# Side-chain changes in a minibinder against a DUF1905 domain-containing protein

The target is a DUF1905 domain-containing protein from Candidatus Saccharibacteria, and the sequence used may represent a single domain: MAKPYTFTAEVCLFPQAGGWYYVAAPQEFTDELKPLAVRGLVAVEATVGGSSWQTSLLPMGDGSQFLALPAKVRQKEQITIGDVIEVSFVVR

The starting design is a minibinder of 79 residues: MSVDEKAKIAYDKMTDKEREEGEALAKKARKDGKDNSEIFVLLYEKFSGSPSAKKYSFGTEKGTYSNIFYFASEVVKNN

The site centres on a hydrophobic surface formed by target Phe14, Trp20, Leu41, Leu58, Met60 and Phe66, bordered by exposed backbone around Gly18, Gly61 and Ala71. The binder lays its third helix across this surface, with further contacts from the preceding loop, its first and fifth helices and its second strand. All structures and effects on binding described here are computational predictions, not measurements.

Each mutant is compared with the parent sequence, meaning the best design up to that point. Changes always refer to binder residues.

## p.Tyr65Phe + p.Lys77Ser

Tyr65, in the second strand, rests against target Met60 and Gly61, while Lys77, in the fifth helix, grazes target Gln16 and Ala17. The pair is predicted to be neutral and is not kept. Phe65 retains only the Met60 contact, and Ser77 remains peripheral. Neither the tyrosine hydroxyl nor the lysine charge appears essential in this background.

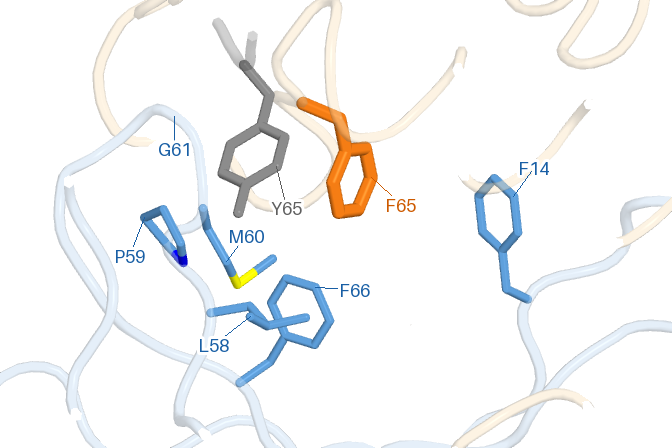
The p.Tyr65Phe change near target Met60 and Gly61, with the old side chain in gray, the new one in orange and target residues in blue. Each close-up shows one of several predicted models, with close polar atoms joined by dashes; only those that persist from model to model count as bonds in the text.

## p.Phe58Ile

Phe58 lies in the binder's first strand and has no stable contact with the target. Predicted affinity is essentially unchanged, so the parent sequence stands. Isoleucine makes no lasting contact either, and is presumably an adequate hydrophobic substitute within the fold.

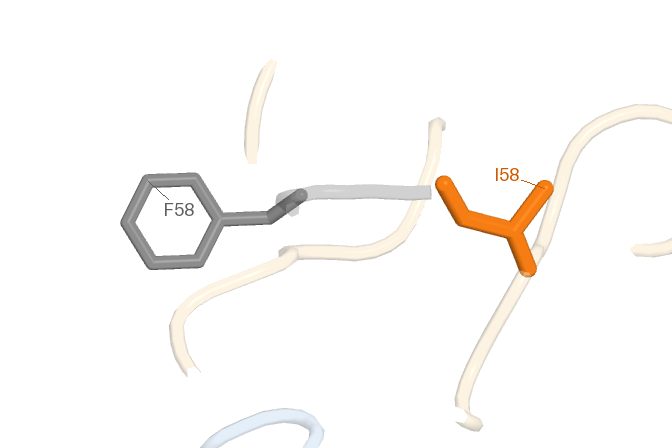
The p.Phe58Ile change, with the old binder superimposed on the new pose and no target residue close enough to draw.

## p.Asn36Phe + p.Glu74Gln

Asn36, in the third helix, hydrogen-bonds to the backbone of target Gly18 and Gly19 and leans on Trp20. Binder Glu74, in the fifth helix, only brushes target Gln16. This mutant is a poorer predicted binder and is discarded. Phe36 touches target Gly18 but cannot reproduce the amide's hydrogen bonds, and binder Ser37 loses its bond to target Tyr21. Lost polar contacts are a plausible cause, although the changes are not tested separately.

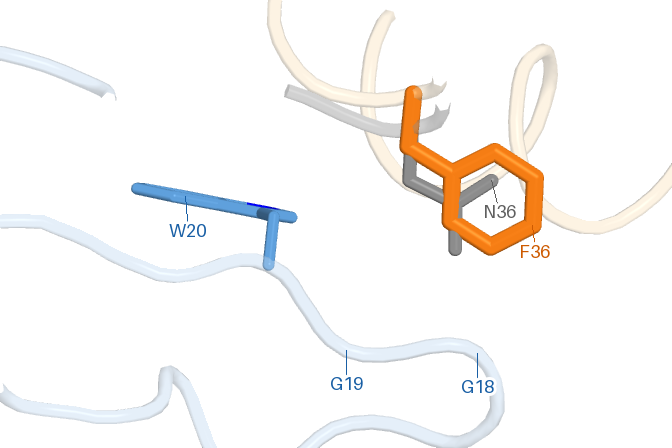
The p.Asn36Phe change beside target Gly18, Gly19 and Trp20.

## p.Val41Ile

From the third helix, Val41 just reaches target Thr55, Ser56, Leu58 and Ala68. The change is predicted to be neutral and is not adopted. Ile41 settles against target Leu58, and binder Asp4 gains a hydrogen bond to target Gln16. However, binder Ser37 loses its bonds to the target backbone and binder Phe40 leaves target Phe66, so gains and losses may cancel.

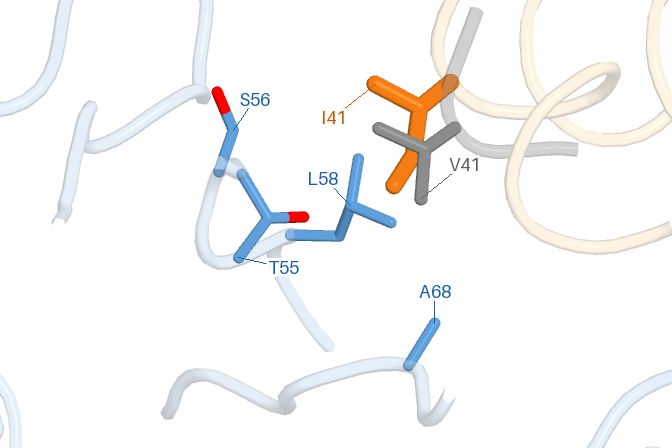
The p.Val41Ile change facing target Thr55, Ser56, Leu58 and Ala68.

## p.Asn36Glu + p.Ser37Phe

These neighbours in the third helix both hydrogen-bond to the target backbone, Asn36 at Gly18 and Gly19, and Ser37 at Tyr21 and Leu69. Replacing them gives a predicted loss, and the parent sequence is retained. The mutant cannot be placed reliably on the target, so its contacts are unknown. A charge and a bulky ring probably fit poorly so near the target's main chain.

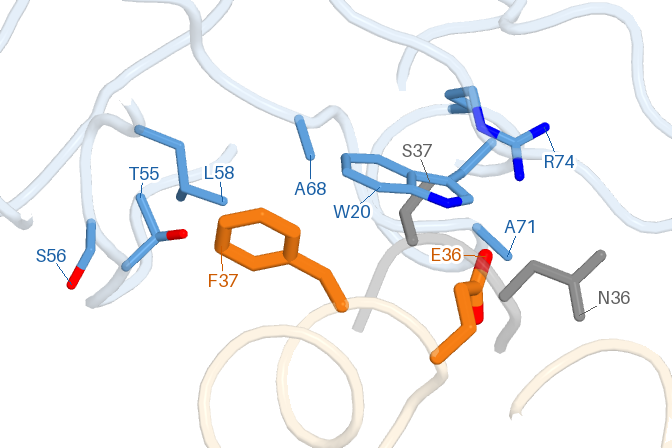
The p.Asn36Glu + p.Ser37Phe changes, with target residues including Trp20, Leu58, Ala71 and Arg74.

## p.Glu45Ser

Glu45, in the third helix, lies against target Leu41 and Ser56 and hydrogen-bonds to the latter. Predicted affinity stays about level, and the change is left behind. Ser45 only skims target Arg39 and Leu41, but binder Tyr44 and Ser48 gain hydrogen bonds to the backbone of target Pro59 and Arg39, respectively, which may compensate.

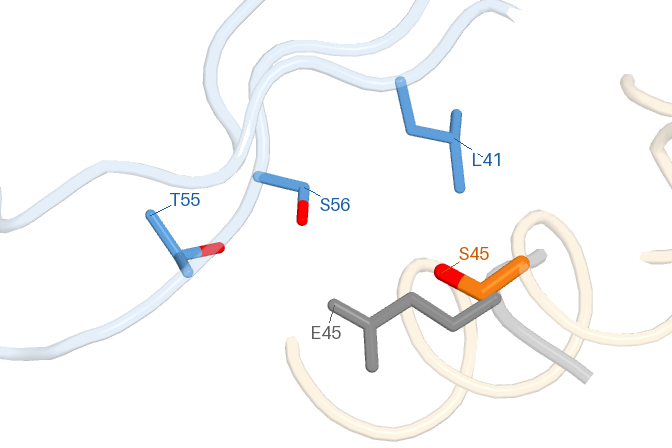
The p.Glu45Ser change near target Leu41, Thr55 and Ser56.

## p.Val3Phe

Val3, in the first helix, contacts target Phe14. The mutant is a better predicted binder and becomes the parent sequence. Phe3 reaches both Phe14 and Gln16 of the target, while binder Tyr65 gains contact with target Phe14 and binder Ser73 with target Trp20. The larger ring probably covers this aromatic edge of the site more completely.

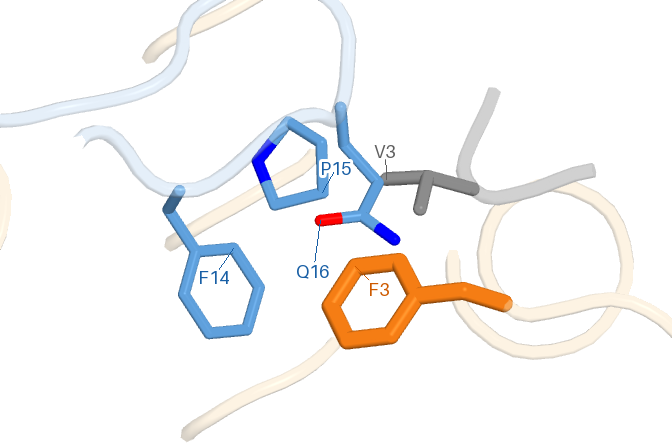
The p.Val3Phe change beside target Phe14, Pro15 and Gln16.

## p.Ser37Leu + p.Tyr44Met

Ser37 bonds to the backbone of target Tyr21 and Leu69, and Tyr44, further along the same helix, covers target Leu41, Leu58 and Pro59. Predicted affinity is far lower, and neither change is kept. No dependable binding pose emerges. Crowding at position 37 and removal of the ring at position 44 could each contribute.

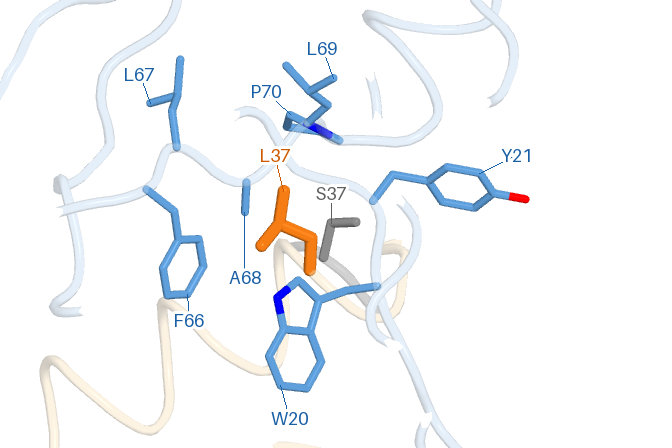
The p.Ser37Leu change, with the mutant superimposed on the earlier design's pose near target Trp20, Tyr21, Ala68 and Leu69.

## p.Asp35Gly

Asp35, in the loop before the third helix, contacts target Pro70 and Ala71 and hydrogen-bonds to the Ala71 backbone. In the current parent sequence it also forms a salt bridge with target Arg74. Glycine is predicted to be deleterious and is rejected. It makes no persistent target contact, which suggests that the carboxylate helps anchor this end of the interface.

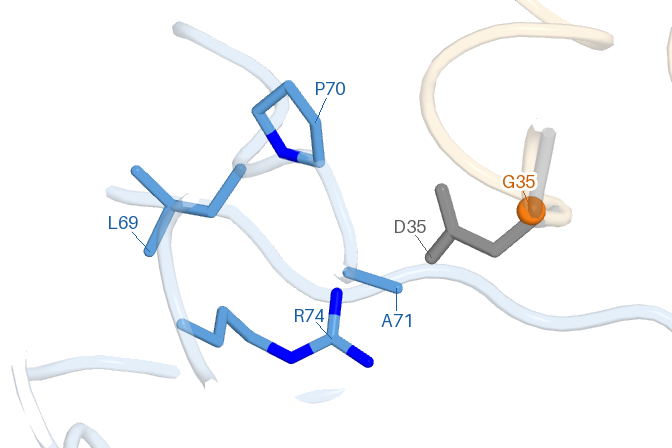
The p.Asp35Gly change near target Pro70, Ala71 and Arg74.

## p.Ser73Leu

Ser73, in the fifth helix, sits against target Trp20. The outcome is a predicted loss, so serine stays. Leu73 touches both Phe14 and Trp20 of the target, yet binder Asp35 loses its salt bridge and binder Ser37 its bonds to the target backbone. The larger side chain may shift the binder enough to disturb these polar contacts.

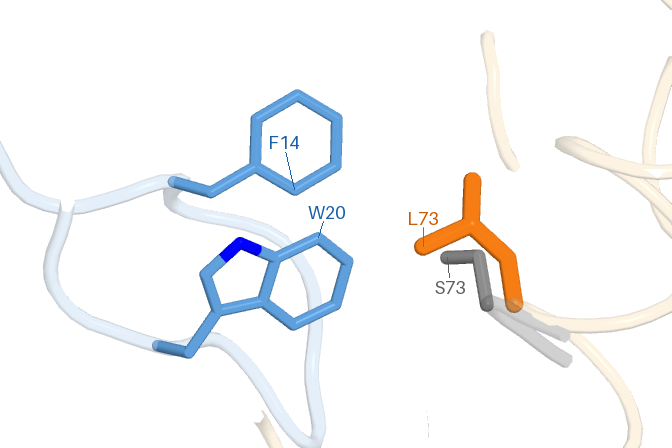
The p.Ser73Leu change beside target Phe14 and Trp20.

## p.Lys77Arg

Lys77, near the binder's C terminus, now rests on target Ala17. Predicted affinity is lower with arginine, which is not carried forward. Arg77 preserves both the charge and the contact, while binder Ser48 loses touch with target Leu41. The contacts do not readily explain this result.

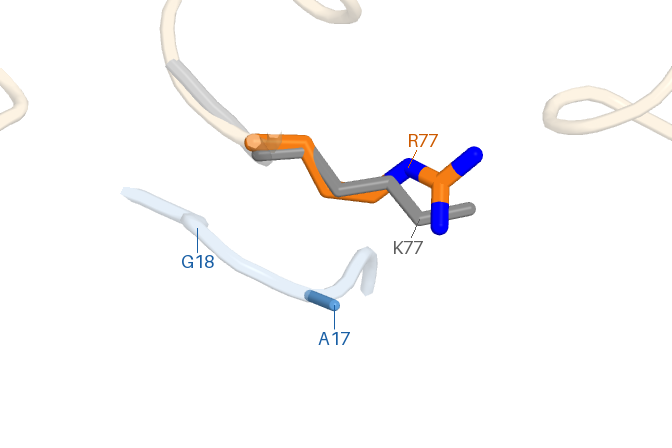
The p.Lys77Arg change near target Ala17 and Gly18.

## p.Ser37Trp

Here Ser37, which bonds to the backbone of target Tyr21 and Leu69, is changed alone. The mutant is a far poorer predicted binder and is dropped. Trp37 contacts target Trp20, Leu58, Phe66 and Ala68 and hydrogen-bonds to Thr55. However, the serine's bonds are gone, and binder Asp35 loses its packing against target Pro70 and Ala71 along with its salt bridge. Every mutant so far with a bulky residue here fares worse, suggesting that close approach requires a small one.

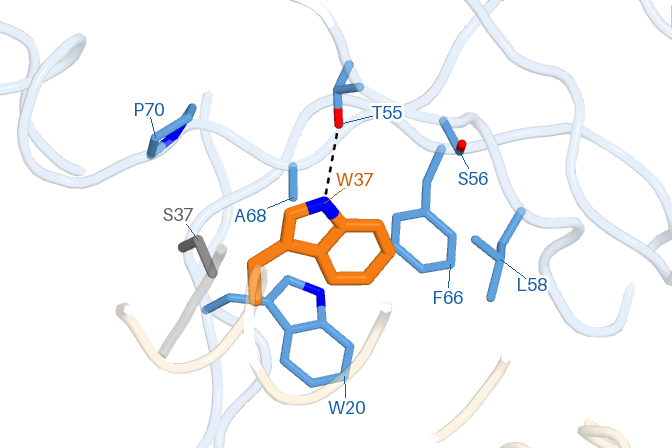
The p.Ser37Trp change among target Trp20, Thr55, Leu58, Phe66 and Ala68.

## p.Ser48Ala + p.Ser73Ala

Ser48, in the third helix, touches target Leu41, and Ser73, in the fifth, touches target Trp20. Together the changes are predicted to be beneficial, and both enter the parent sequence. The alanines keep these contacts, with Ala48 also reaching target Arg39. Alanine favors helices and suits nonpolar neighbours without adding bulk, which may explain the contrast with leucine at position 73. Neither change can be credited individually.

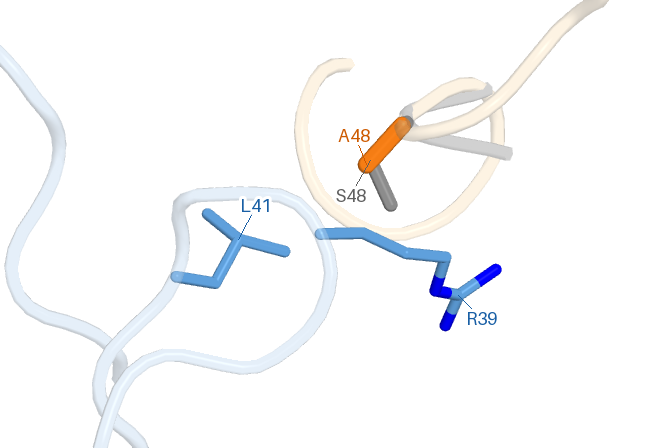
The p.Ser48Ala change beside target Arg39 and Leu41.

## p.Gly59Ser

Gly59, in the binder's first strand, has no regular partner on the target. Predicted affinity is higher, and this mutant becomes the parent sequence. Ser59 also stays off the interface, but in the second strand Thr64 regains a backbone hydrogen bond to target Gly61, seen in the starting design, and Tyr65 bonds to the same residue's backbone. Binder Asn36 shifts its packing from target Trp20 to Gly18, and Tyr65 leaves target Phe14. Serine, being less flexible than glycine, may act indirectly by steadying the strands.

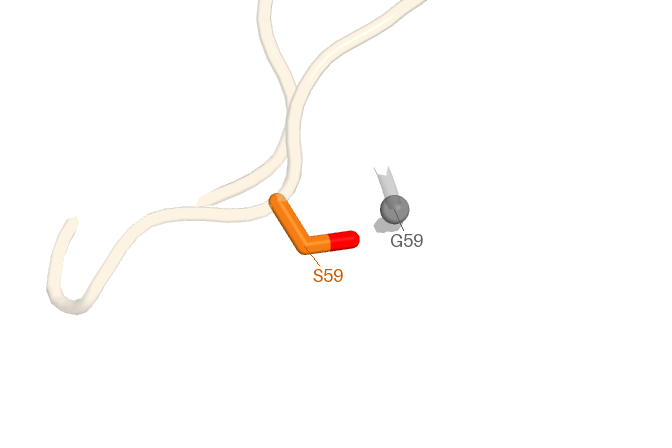
The p.Gly59Ser change, with no target residue near enough to show.

## p.Tyr70Ala

Tyr70, in the fifth helix, makes no sustained contact with the target. Its truncation brings a large predicted loss and is not retained. Ala70 makes no such contact either, but binder Phe3 loses target Gln16, and binder Tyr65 loses target Met60 and its bond to Gly61. New hydrogen bonds to target Gly18 and Gln16 do not offset this. The tyrosine probably supports the fold that positions the contact residues.

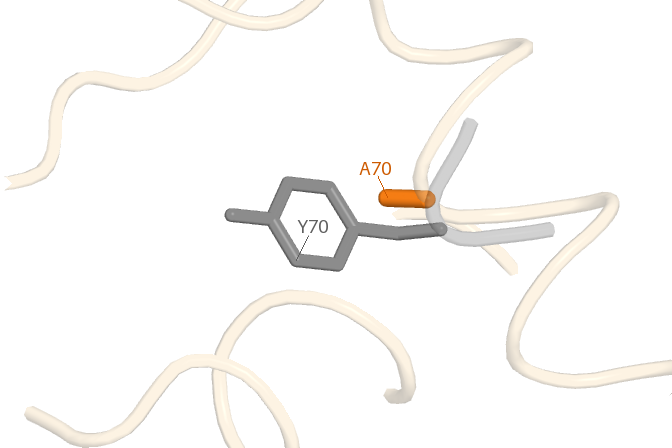
The p.Tyr70Ala change, with no target residue within drawing range.

## p.Ala29Leu

Ala29 belongs to the second helix and does not engage the target. Leucine is predicted to be neutral, leaving the parent sequence as it is. Leu29 likewise forms no stable target contact, and the binder apparently accommodates the extra volume.

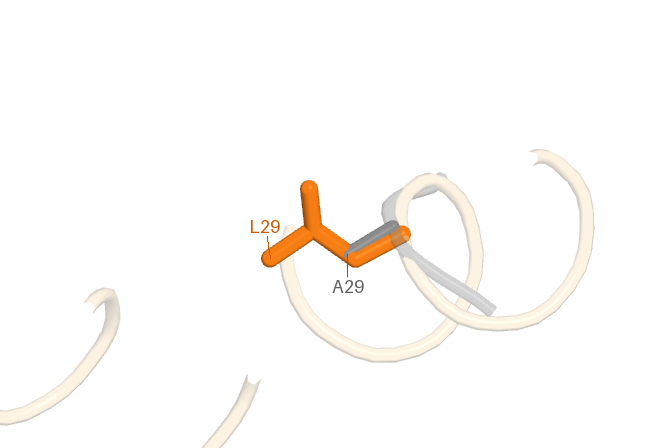
The p.Ala29Leu change, with no target residue close enough to appear.

## p.Thr64Tyr + p.Phe69Met

Thr64, in the second strand, pairs backbone to backbone with target Gly61, while Phe69, in the fifth helix, nestles among target Phe14, Trp20 and Phe66. The combination is predicted to be strongly deleterious and is discarded. Tyr64 has no lasting target contact, and binder Tyr65 also loses its bond to Gly61. Met69 keeps target Trp20 and Phe66 but exchanges Phe14 for Met60. Disrupted strand pairing, weaker aromatic packing or both may be responsible.

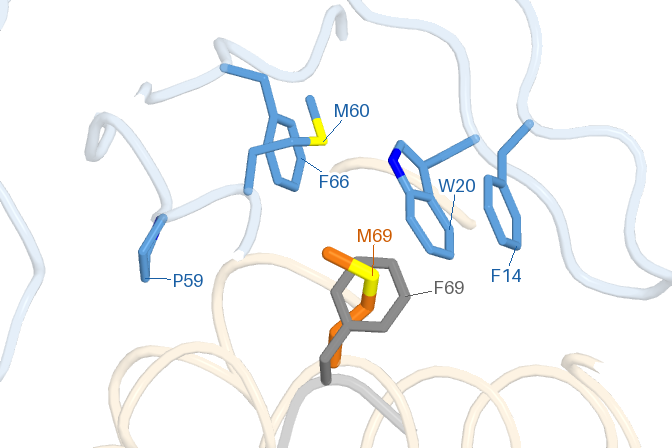
The p.Phe69Met change among target Phe14, Trp20, Met60 and Phe66.

## p.Val76Leu

Val76, in the fifth helix, lies against target Gly18. The leucine mutant is a poorer predicted binder, so valine remains. Leu76 holds the same contact and binder Asn36 regains target Trp20, so the contacts offer no clear explanation. The longer side chain may simply fit this target loop less well.

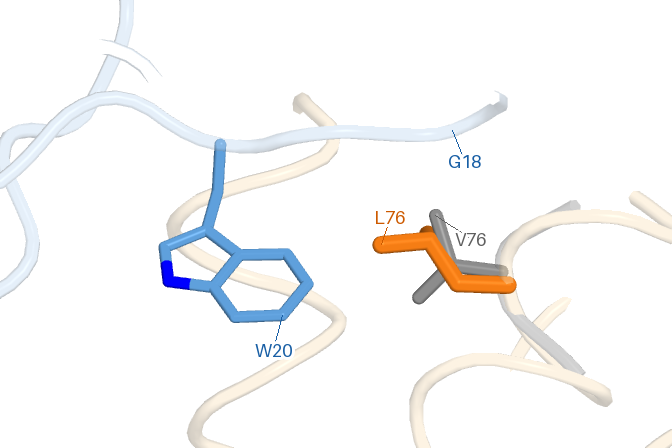
The p.Val76Leu change near target Gly18 and Trp20.

## p.Asp35Pro

The loop residue Asp35 still contacts target Pro70, bonds to the Ala71 backbone and pairs with Arg74. With proline, predicted affinity is far lower, and the change is rejected. The complex is too uncertain for contacts to be assigned. Like glycine, proline removes the carboxylate, and its rigid ring may additionally distort the loop.

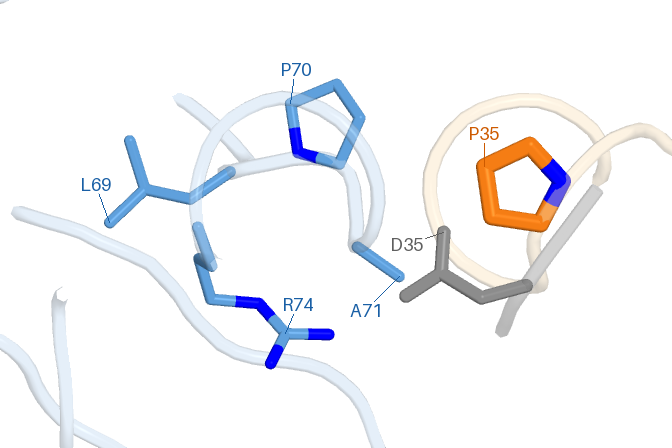
The p.Asp35Pro change near target Pro70, Ala71 and Arg74.

## The final design and the preferences of the target

The best design carries p.Val3Phe + p.Ser48Ala + p.Gly59Ser + p.Ser73Ala. It is a far better predicted binder than the starting design, and its interface is modelled with confidence.

Its sequence is: MSFDEKAKIAYDKMTDKEREEGEALAKKARKDGKDNSEIFVLLYEKFAGSPSAKKYSFSTEKGTYSNIFYFAAEVVKNN

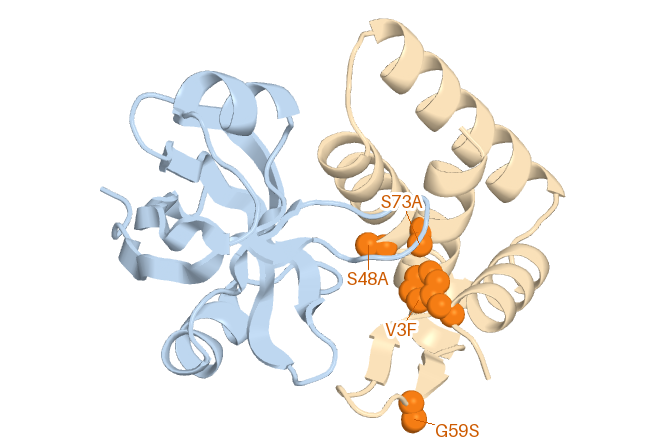
The whole final complex, with the target in pale blue, the binder in pale orange and side chains that differ from the start as orange spheres.

The predictions favor aromatic coverage of the target's hydrophobic surface. Binder Phe3 covers target Phe14, binder Phe40 and Phe69 meet target Trp20 and Phe66, and binder Tyr44 spans target Leu41, Leu58 and Pro59. Of these, only Phe3 is supported by an isolated change. Alongside them, alanines at binder positions 48 and 73 are favored as a pair, whereas leucine at 73 is disfavored despite touching more of the target.

Around the start of the binder's third helix, the predictions favor compact polar side chains: aspartate at 35 facing target Ala71 and Arg74, serine at 37 against the target backbone and, less certainly, asparagine at 36. Small size may matter more than hydrogen bonding at 37, since p.Val41Ile loses those bonds without a net predicted cost. Binder Thr64 and Tyr65 secure another edge at target Gly61, apparently helped from outside the interface by binder Ser59 and Tyr70.

Binder positions 29, 41, 45 and 58 tolerate the substitutions tried. The predictions argue against glycine or proline at 35, bulk at 37 or 73, alanine at 70, leucine at 76, arginine at 77, and the paired changes that remove the rings of Tyr44 or Phe69.